Student: The target is a response regulator receiver protein from Terriglobia: MAYITLLGLENDLAEQLTDVLGAQQHHVRITDSVDDAVRQGADIVFSTGDAPNYRELIRELASRAGDLAVVVVSRFPENSRWLDALELGAADYCGAPFEPVMMRWLVDSVMRRPRAAAA

The starting minibinder is: PTVRERIEEIFGGRASEQQISLLESVYYKAREKPSLRRAERYIRTIAALIKIRFEGSLIEEYGMTLEEIDEAFRRVVPVLLEFAREYFRRYRN

Computed backbone of the complex, before any changes:
Amino acid sequence: MAYITLLGLENDLAEQLTDVLGAQQHHVRITDSVDDAVRQGADIVFSTGDAPNYRELIRELASRAGDLAVVVVSRFPENSRWLDALELGAADYCGAPFEPVMMRWLVDSVMRRPRAAAA
Amino acid sequence: PTVRERIEEIFGGRASEQQISLLESVYYKAREKPSLRRAERYIRTIAALIKIRFEGSLIEEYGMTLEEIDEAFRRVVPVLLEFAREYFRRYRN
């Protein structure tokens, strides 16, 4: 079981992730606030990759909670965005549709990995 | 050969299609940089990050050693640079 915060996701994406991750016995909270995400002490933050300020959100998370694993979420995943996420220091990148087997693998993988230092 | 074919040959079947596709995308994103110098810096930086991201799966799913992974990435970077340099020479200079 992991403690997971969803930060800044559109309602339908947050609902889909809550459903699939909750079914896998993870504890899921939703917020639009970086302050809340940092204070909740989650194991993983799924942060939006679709909002105009998403890079600022990730940088702020990294500066305030450097050990926090961040996964960037896109509605329409693209390799270019995956590369951007890695450059920002994210642990991983995913997008809709959130298939249960894939999400189990992603969470297990992120929970086992030491986070990369800033490049 | 295409940049993708060159990358595939380096890994010799020991990488997923998604992993090969991401490495190929480094070249296409490098083409968008404002200069060859910036493209080369990007390639070197992002390849190091991708290596770190893929190490676990390359070991666990494909049985690569850390030395084999290091060698693969030492070979991938020059390929990406070669293709970026040719692109900039032909279309950007």
């Amino acid at each position: 079981m992991a403690y997971i915060t969803l930060l800044g996701l559109e309602n339908d994406l947050a609902e889909q992730l809550t459903d699939v991750l909750g079914a896998q016995q993870h504890h899921v909270r939703i917020t639009d606030s970086v302050d809340d995400a940092v204070r909740q002490g989650a194991d993983i933050v799924f942060s939006t990759g679709d909002a105009p300020n998403y890079r600022e959100l990730i940088r702020e998370l990294a500066s305030r909670a450097g050990d926090l694993a961040v996964v960037v979420v896109s509605r329409f995943p693209e390799n270019s965005r995956w590369l951007d996420a890695l450059e920002l220091g994210a642990a991983d990148y995913c997008g809709a549709p959130f298939e249960p087997v894939m999400m189990r693998w992603l969470v297990d993988s992120v929970m086992r990995r030491p986070r990369a230092a800033a490049a | 050969p295409t940049v993708r074919e060159r990358i595939e040959e380096i890994f010799g079947g020991r990488a997923s299609e998604q992993q090969i596709s991401l490495l190929e995308s480094v070249y296409y994103k490098a083409r968008e940089k404002p200069s060859l110098r910036r493209a080369e810096r990007y390639i070197r930086t992002i390849a190091a990050l991708i290596k770190i991201r893929f190490e676990g799966s390359l070991i666990e799913e494909y049985g690569m050693t850390l030395e084999e992974i290091d060698e693969a990435f030492r070979r991938v970077v020059p390929v990406l640079l070669e293709f970026a340099r040719e692109y900039f020479r032909r279309y950007r200079n």

Where do they meet?

Tutor: Binder helices 2 and 3 cover a mostly helical surface around the target's Trp82 and Leu83, bordered by polar Asn79, Asp84, Glu87 and Asp92. All structures and outcomes here are computed predictions, with no binding measurements behind them.

Student: Each candidate is compared with the best design so far, the parent sequence. What does p.Ser25Phe/p.Arg53Phe do?

Tutor: Predicted affinity falls sharply. In helix 2, binder Ser25 hydrogen-bonds to target Asn79; in helix 3, binder Arg53 forms a salt bridge with target Asp92. Both phenylalanines lie against the target but cannot make those polar bonds, which probably explains the loss.

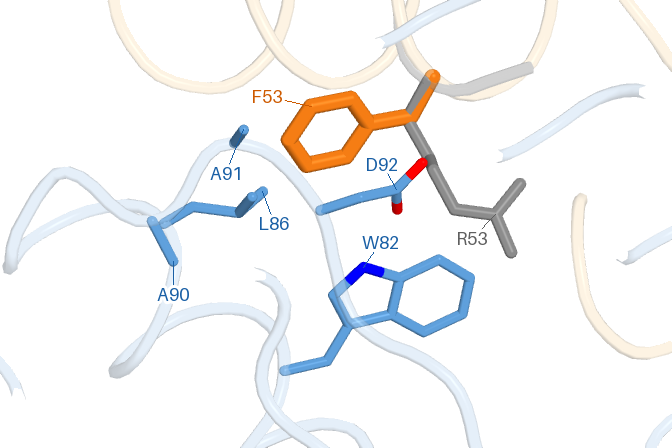
The p.Arg53Phe mutation, old side chain gray and new orange, with target residues including Leu86 and Asp92 in blue. In every panel, a dashed line is a polar contact in that particular model; the description keeps to bonds found in a majority of the models.

Student: And p.Leu22Met, in helix 2?

Tutor: Predicted binding is reduced. Binder Leu22 touches target Asn79, Trp82 and Leu83. Methionine loses Asn79, and binder Phe54 also leaves Trp82, suggesting that branched leucine fits better than a longer, flexible chain.

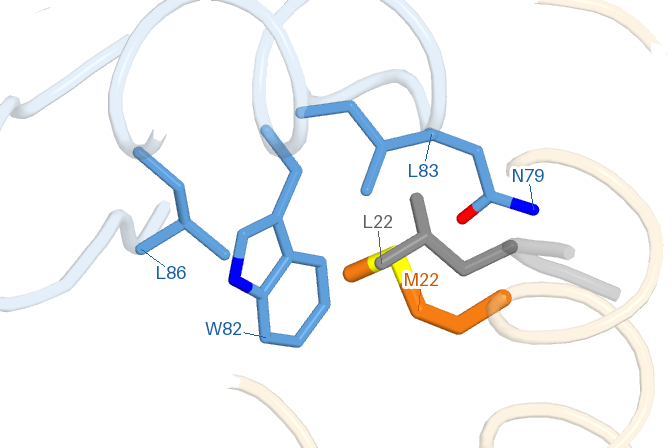
The p.Leu22Met mutation beside target Asn79, Trp82 and Leu83.

Student: What about p.Tyr42Phe/p.Ser57Met, in helix 3?

Tutor: The modelled interface improves, and this becomes the parent sequence. Without the hydroxyl, binder Phe42 still meets target Glu87 and adds Leu83. Binder Met57 reaches target Met102 and Trp105, where serine has no lasting contact. Either gain in hydrophobic packing could be responsible.

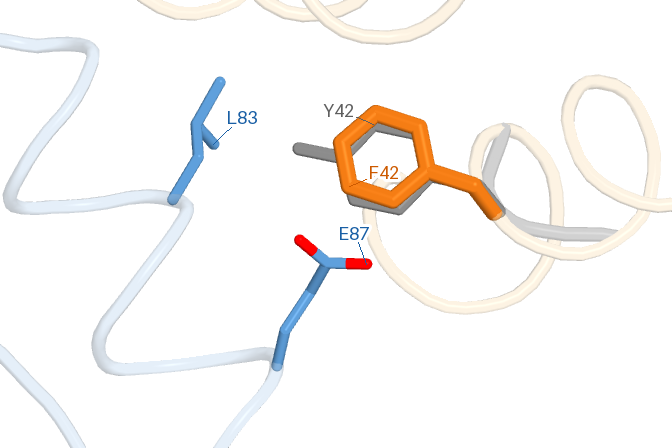
The p.Tyr42Phe mutation with target Leu83 and Glu87.

Student: How does p.Leu22Ser/p.Phe42Leu/p.Glu60Arg fare?

Tutor: Predicted affinity falls steeply, and the binder cannot be placed reliably. In the parent sequence, Leu22 and Phe42 both cover target Leu83, while Glu60 in helix 3 rests on target Trp105. Less hydrophobic cover or the reversed charge may be to blame.

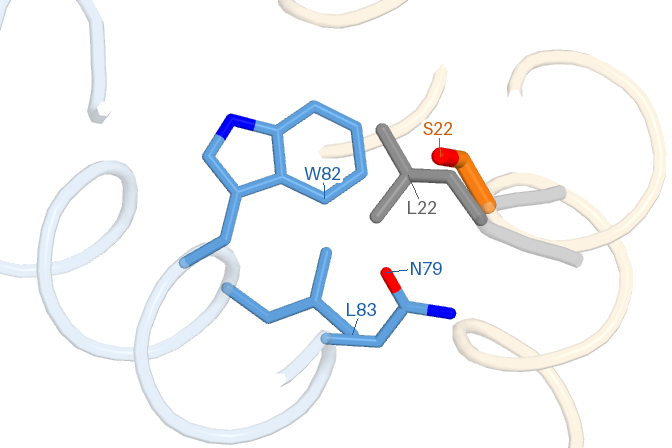
The p.Leu22Ser mutation with target Asn79, Trp82 and Leu83.

Student: And p.Phe42Tyr/p.Ile52Leu?

Tutor: The modelled interface deteriorates. Binder Tyr42 keeps target Glu87 but loses Leu83, and position 52 in helix 3 gives up a faint contact with target Ser109. This fits a preference for phenylalanine at 42, although the second mutation prevents a firm conclusion.

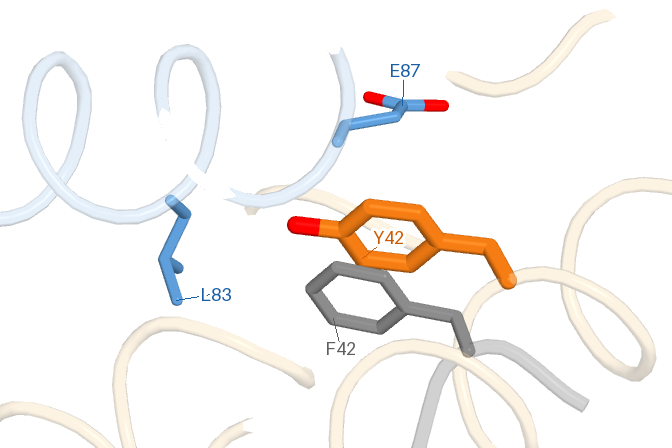
The p.Phe42Tyr mutation beside target Leu83 and Glu87.

Student: What happens with p.Val26Asn/p.Glu61Met?

Tutor: Predicted binding is greatly reduced, with no trustworthy arrangement of the complex. Binder Val26 in helix 2 sits against target Leu83, whereas Glu61 in helix 3 has no consistent partner in this parent sequence. A polar amide against that leucine is a plausible cause.

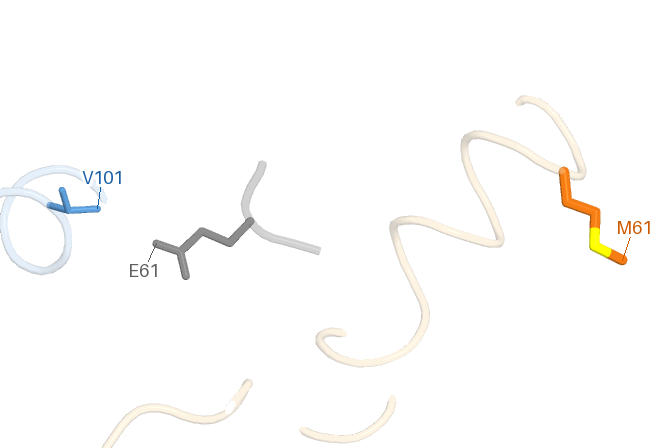
The p.Glu61Met mutation, overlaid on the earlier pose, with target Val101.

Student: What of p.Gln18Asn/p.Arg53Ala?

Tutor: It is expected to reduce affinity. Binder Gln18 in helix 2 lies on target Trp82, which the shorter asparagine only grazes. Alanine at 53 loses both Trp82 and the Asp92 salt bridge, so both replacements may lack reach. Meanwhile, binder Ile46 replaces Phe42 against target Leu83.

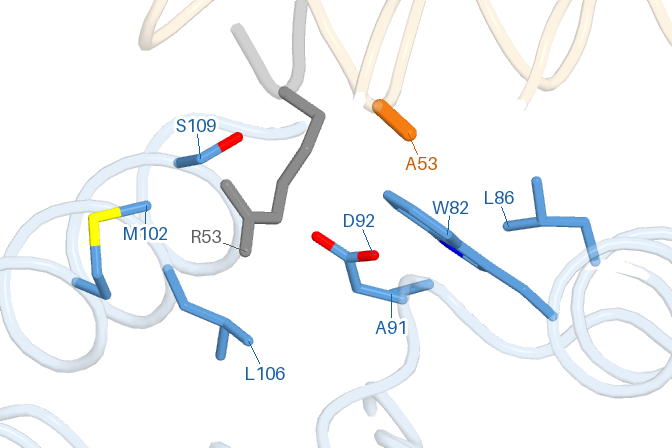
The p.Arg53Ala mutation with target residues including Trp82, Ala91, Asp92 and Ser109.

Student: And p.Leu22Met/p.Leu49Phe/p.Arg53Lys?

Tutor: The modelled interface deteriorates badly. Binder Lys53 preserves the Asp92 salt bridge, but Met22 loses target Leu83 and Gln18 loses target Trp82. Position 49 in helix 3 trades a light touch on target Leu86 for contact with Arg113. Keeping the charge apparently cannot offset the disturbed packing.

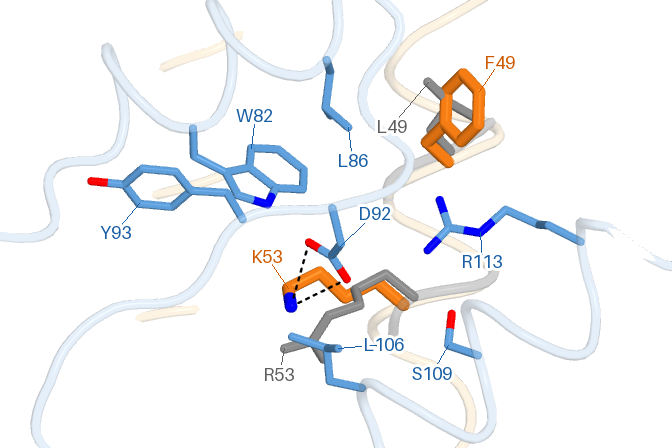
The p.Leu49Phe/p.Arg53Lys mutations with target residues including Trp82, Leu86, Asp92 and Arg113.

Student: What does p.Lys29His do, in helix 2?

Tutor: Predicted affinity falls. Binder Lys29 hydrogen-bonds to target Ser80, lies along Leu83 and forms a salt bridge with Asp84. Histidine keeps Leu83 and hydrogen-bonds to Asp84 but loses Ser80. Binder Phe54 also leaves target Trp82, which may contribute.

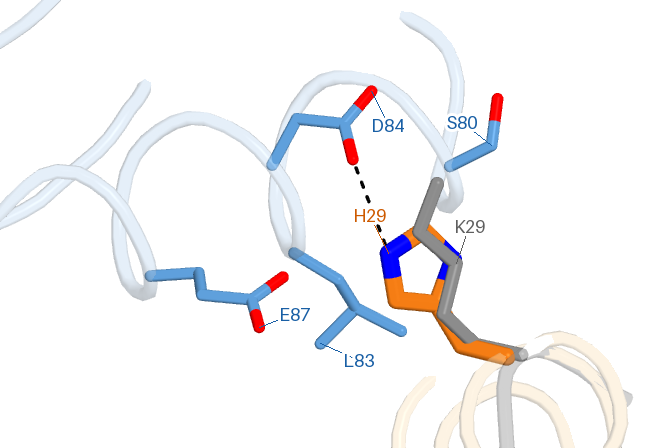
The p.Lys29His mutation beside target Ser80, Leu83 and Asp84.

Student: How about p.Leu22Met/p.Ser25Leu/p.Lys33His?

Tutor: Predicted binding is much reduced. Binder Met22 keeps leucine's partners, but target Asn79 loses its hydrogen bonds from binder positions 21 and 25, and Gln18 leaves target Trp82. In a binder loop, histidine turns Lys33's salt bridge with target Glu87 into a hydrogen bond. Leu25's extra packing seems poor compensation.

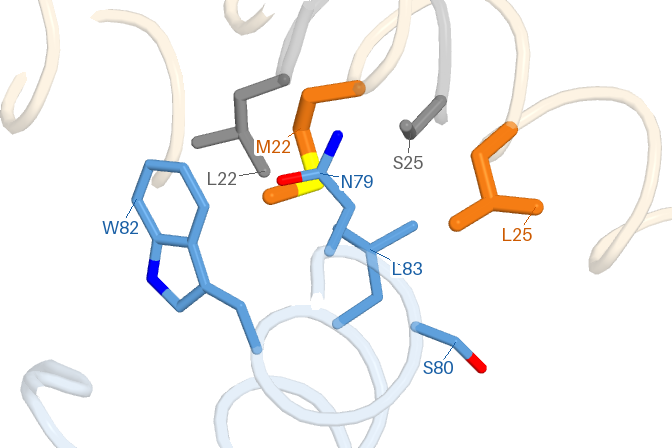
The p.Leu22Met/p.Ser25Leu mutations with target Asn79, Ser80, Trp82 and Leu83.

Student: And p.Arg53Ile alone?

Tutor: Predicted affinity falls sharply, and no dependable binding mode emerges. This candidate isolates binder Arg53, whose long chain lies against target Trp82 while its charged tip pairs with Asp92. Short, uncharged isoleucine presumably cannot fill that double role.

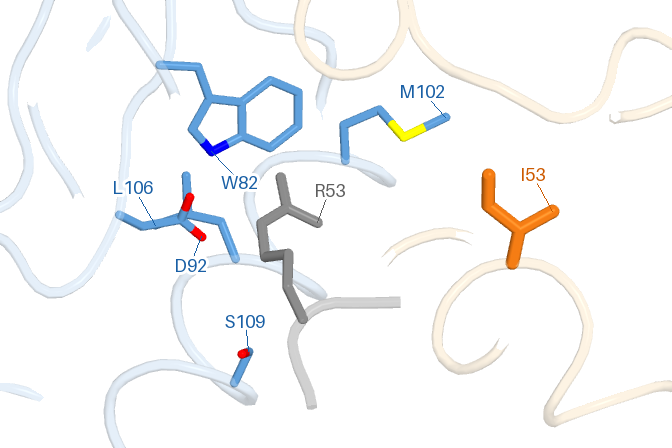
The p.Arg53Ile mutation, overlaid on the earlier pose, with target residues including Trp82 and Asp92.

Student: What about p.Lys29Asn?

Tutor: Predicted binding is essentially unchanged, so the parent sequence stays. Binder Asn29 touches target Ser80 and Leu83 without lysine's hydrogen bond or its salt bridge to Asp84, suggesting that both are dispensable.

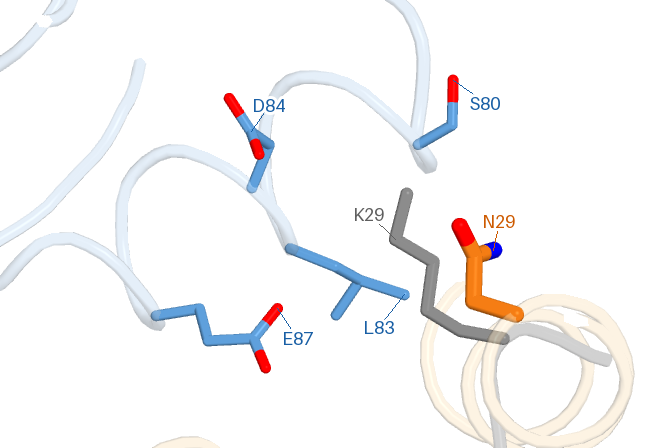
The p.Lys29Asn mutation with target Ser80, Leu83 and Asp84.

Student: How does p.Leu22Thr/p.Ile46Leu/p.Leu49Tyr fare?

Tutor: It is expected to reduce affinity greatly, and the binder's placement becomes uncertain. In the parent sequence, Leu22 covers target Trp82 and Leu83, while Ile46 in helix 3 and, more lightly, Leu49 meet target Leu86. A smaller, polar threonine and reshaped side chains near Leu86 could each disrupt this hydrophobic patch.

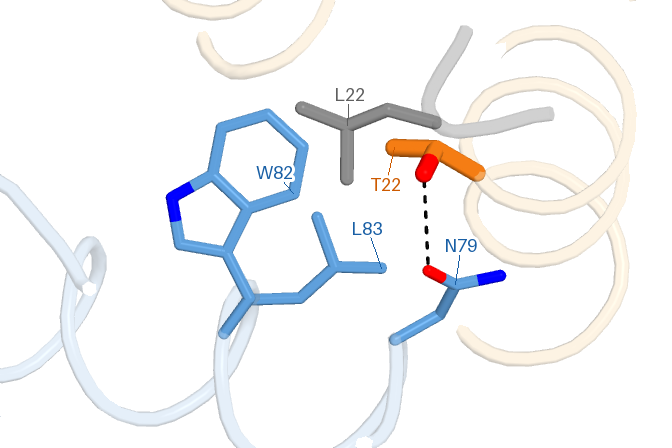
The p.Leu22Thr mutation with target Asn79, Trp82 and Leu83.

Student: And p.Lys29Gln?

Tutor: This is expected to enhance affinity and is carried into the parent sequence. Binder Gln29 keeps target Leu83 and hydrogen-bonds to Asp84, perhaps because it reaches farther than asparagine. Histidine has the same partners yet fares worse, so these contacts alone do not explain the gain.

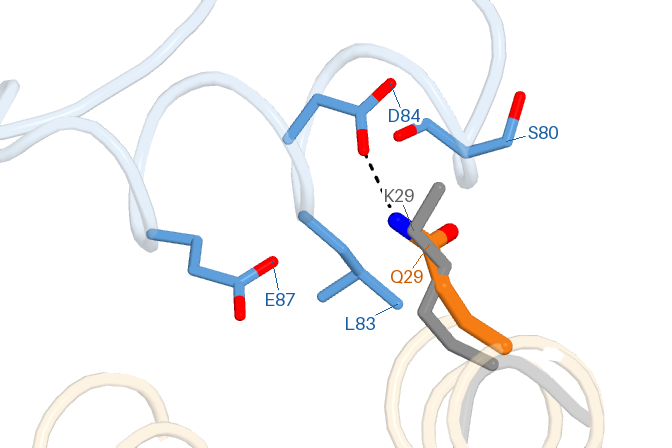
The p.Lys29Gln mutation with target Ser80, Leu83 and Asp84.

Student: What happens with p.Ile46Val/p.Glu60Asp/p.Glu61Phe?

Tutor: The modelled interface deteriorates severely, leaving no convincing complex. In the current parent sequence, Ile46 rests on target Leu86, Glu61 lies against target Trp105, and Glu60 just brushes that ring. Valine and aspartate are each one carbon smaller and may fall short, or the bulky phenylalanine may not fit.

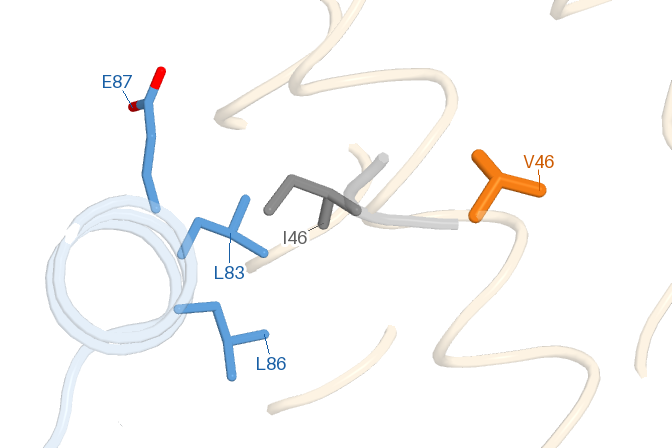
The p.Ile46Val mutation, overlaid on the earlier pose, with target Leu83, Leu86 and Glu87.

Student: And p.Gly56Leu/p.Met64Ile/p.Pro78Glu?

Tutor: Predicted affinity rises, and all three mutations are kept. Binder Gly56 in helix 3 only skims target Trp105 and Arg112; leucine settles against both and against Asp108, although binder Arg53 loses target Leu106 and binder Met57 loses target Met102. Binder positions 64, in a loop, and 78, in helix 4, have no lasting target contact before or after. Leucine's added packing is a likely contributor, but replacing glycine and proline may also steady the helices.

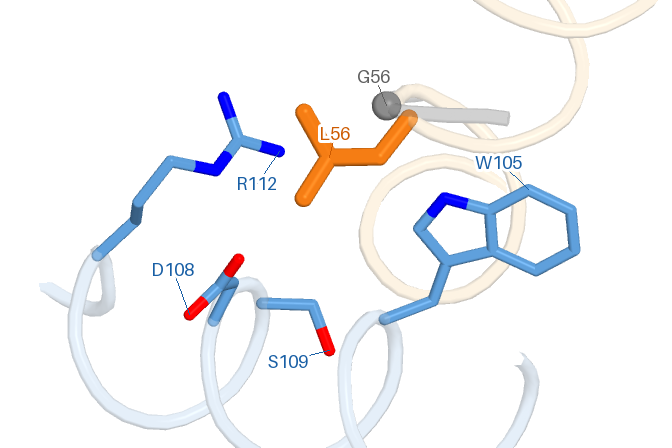
The p.Gly56Leu mutation with target Trp105, Asp108 and Arg112.

Student: Which design comes out best overall?

Tutor: The one carrying p.Lys29Gln/p.Tyr42Phe/p.Gly56Leu/p.Ser57Met/p.Met64Ile/p.Pro78Glu. Its predicted binding is greatly improved over the start, and its interface is modelled with confidence. Its sequence is: PTVRERIEEIFGGRASEQQISLLESVYYQAREKPSLRRAERFIRTIAALIKIRFELMLIEEYGITLEEIDEAFRRVVEVLLEFAREYFRRYRN

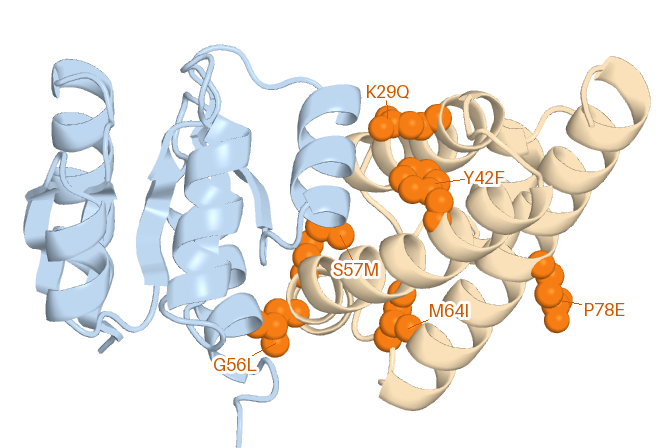
The whole final complex, target pale blue and binder pale orange, with side chains that differ from the start as orange spheres.

Student: So what does this target want from a binder?

Tutor: The predictions favor close hydrophobic cover of target Trp82, Leu83 and Leu86, supplied by binder Leu22, Val26, Phe42, Ile46, Leu49 and Phe54. They also favor extending helix 3's contacts to target Trp105, with nonpolar Leu56 and Met57 alongside Glu60 and Glu61.

Around that core, they favor matched polar groups: small serines at binder positions 21 and 25 for target Asn79, neutral Gln29 for target Asp84, and long, positive Arg53 for target Trp82 and Asp92. Binder Lys33 and Glu60 add salt bridges to target Glu87 and Arg104, respectively.

Single mutations argue against methionine at 22, histidine at 29 and especially isoleucine at 53. Combined mutations suggest, less firmly, avoiding polar residues at 22 and 26, bulky ones at 25 and aromatic ones at 49.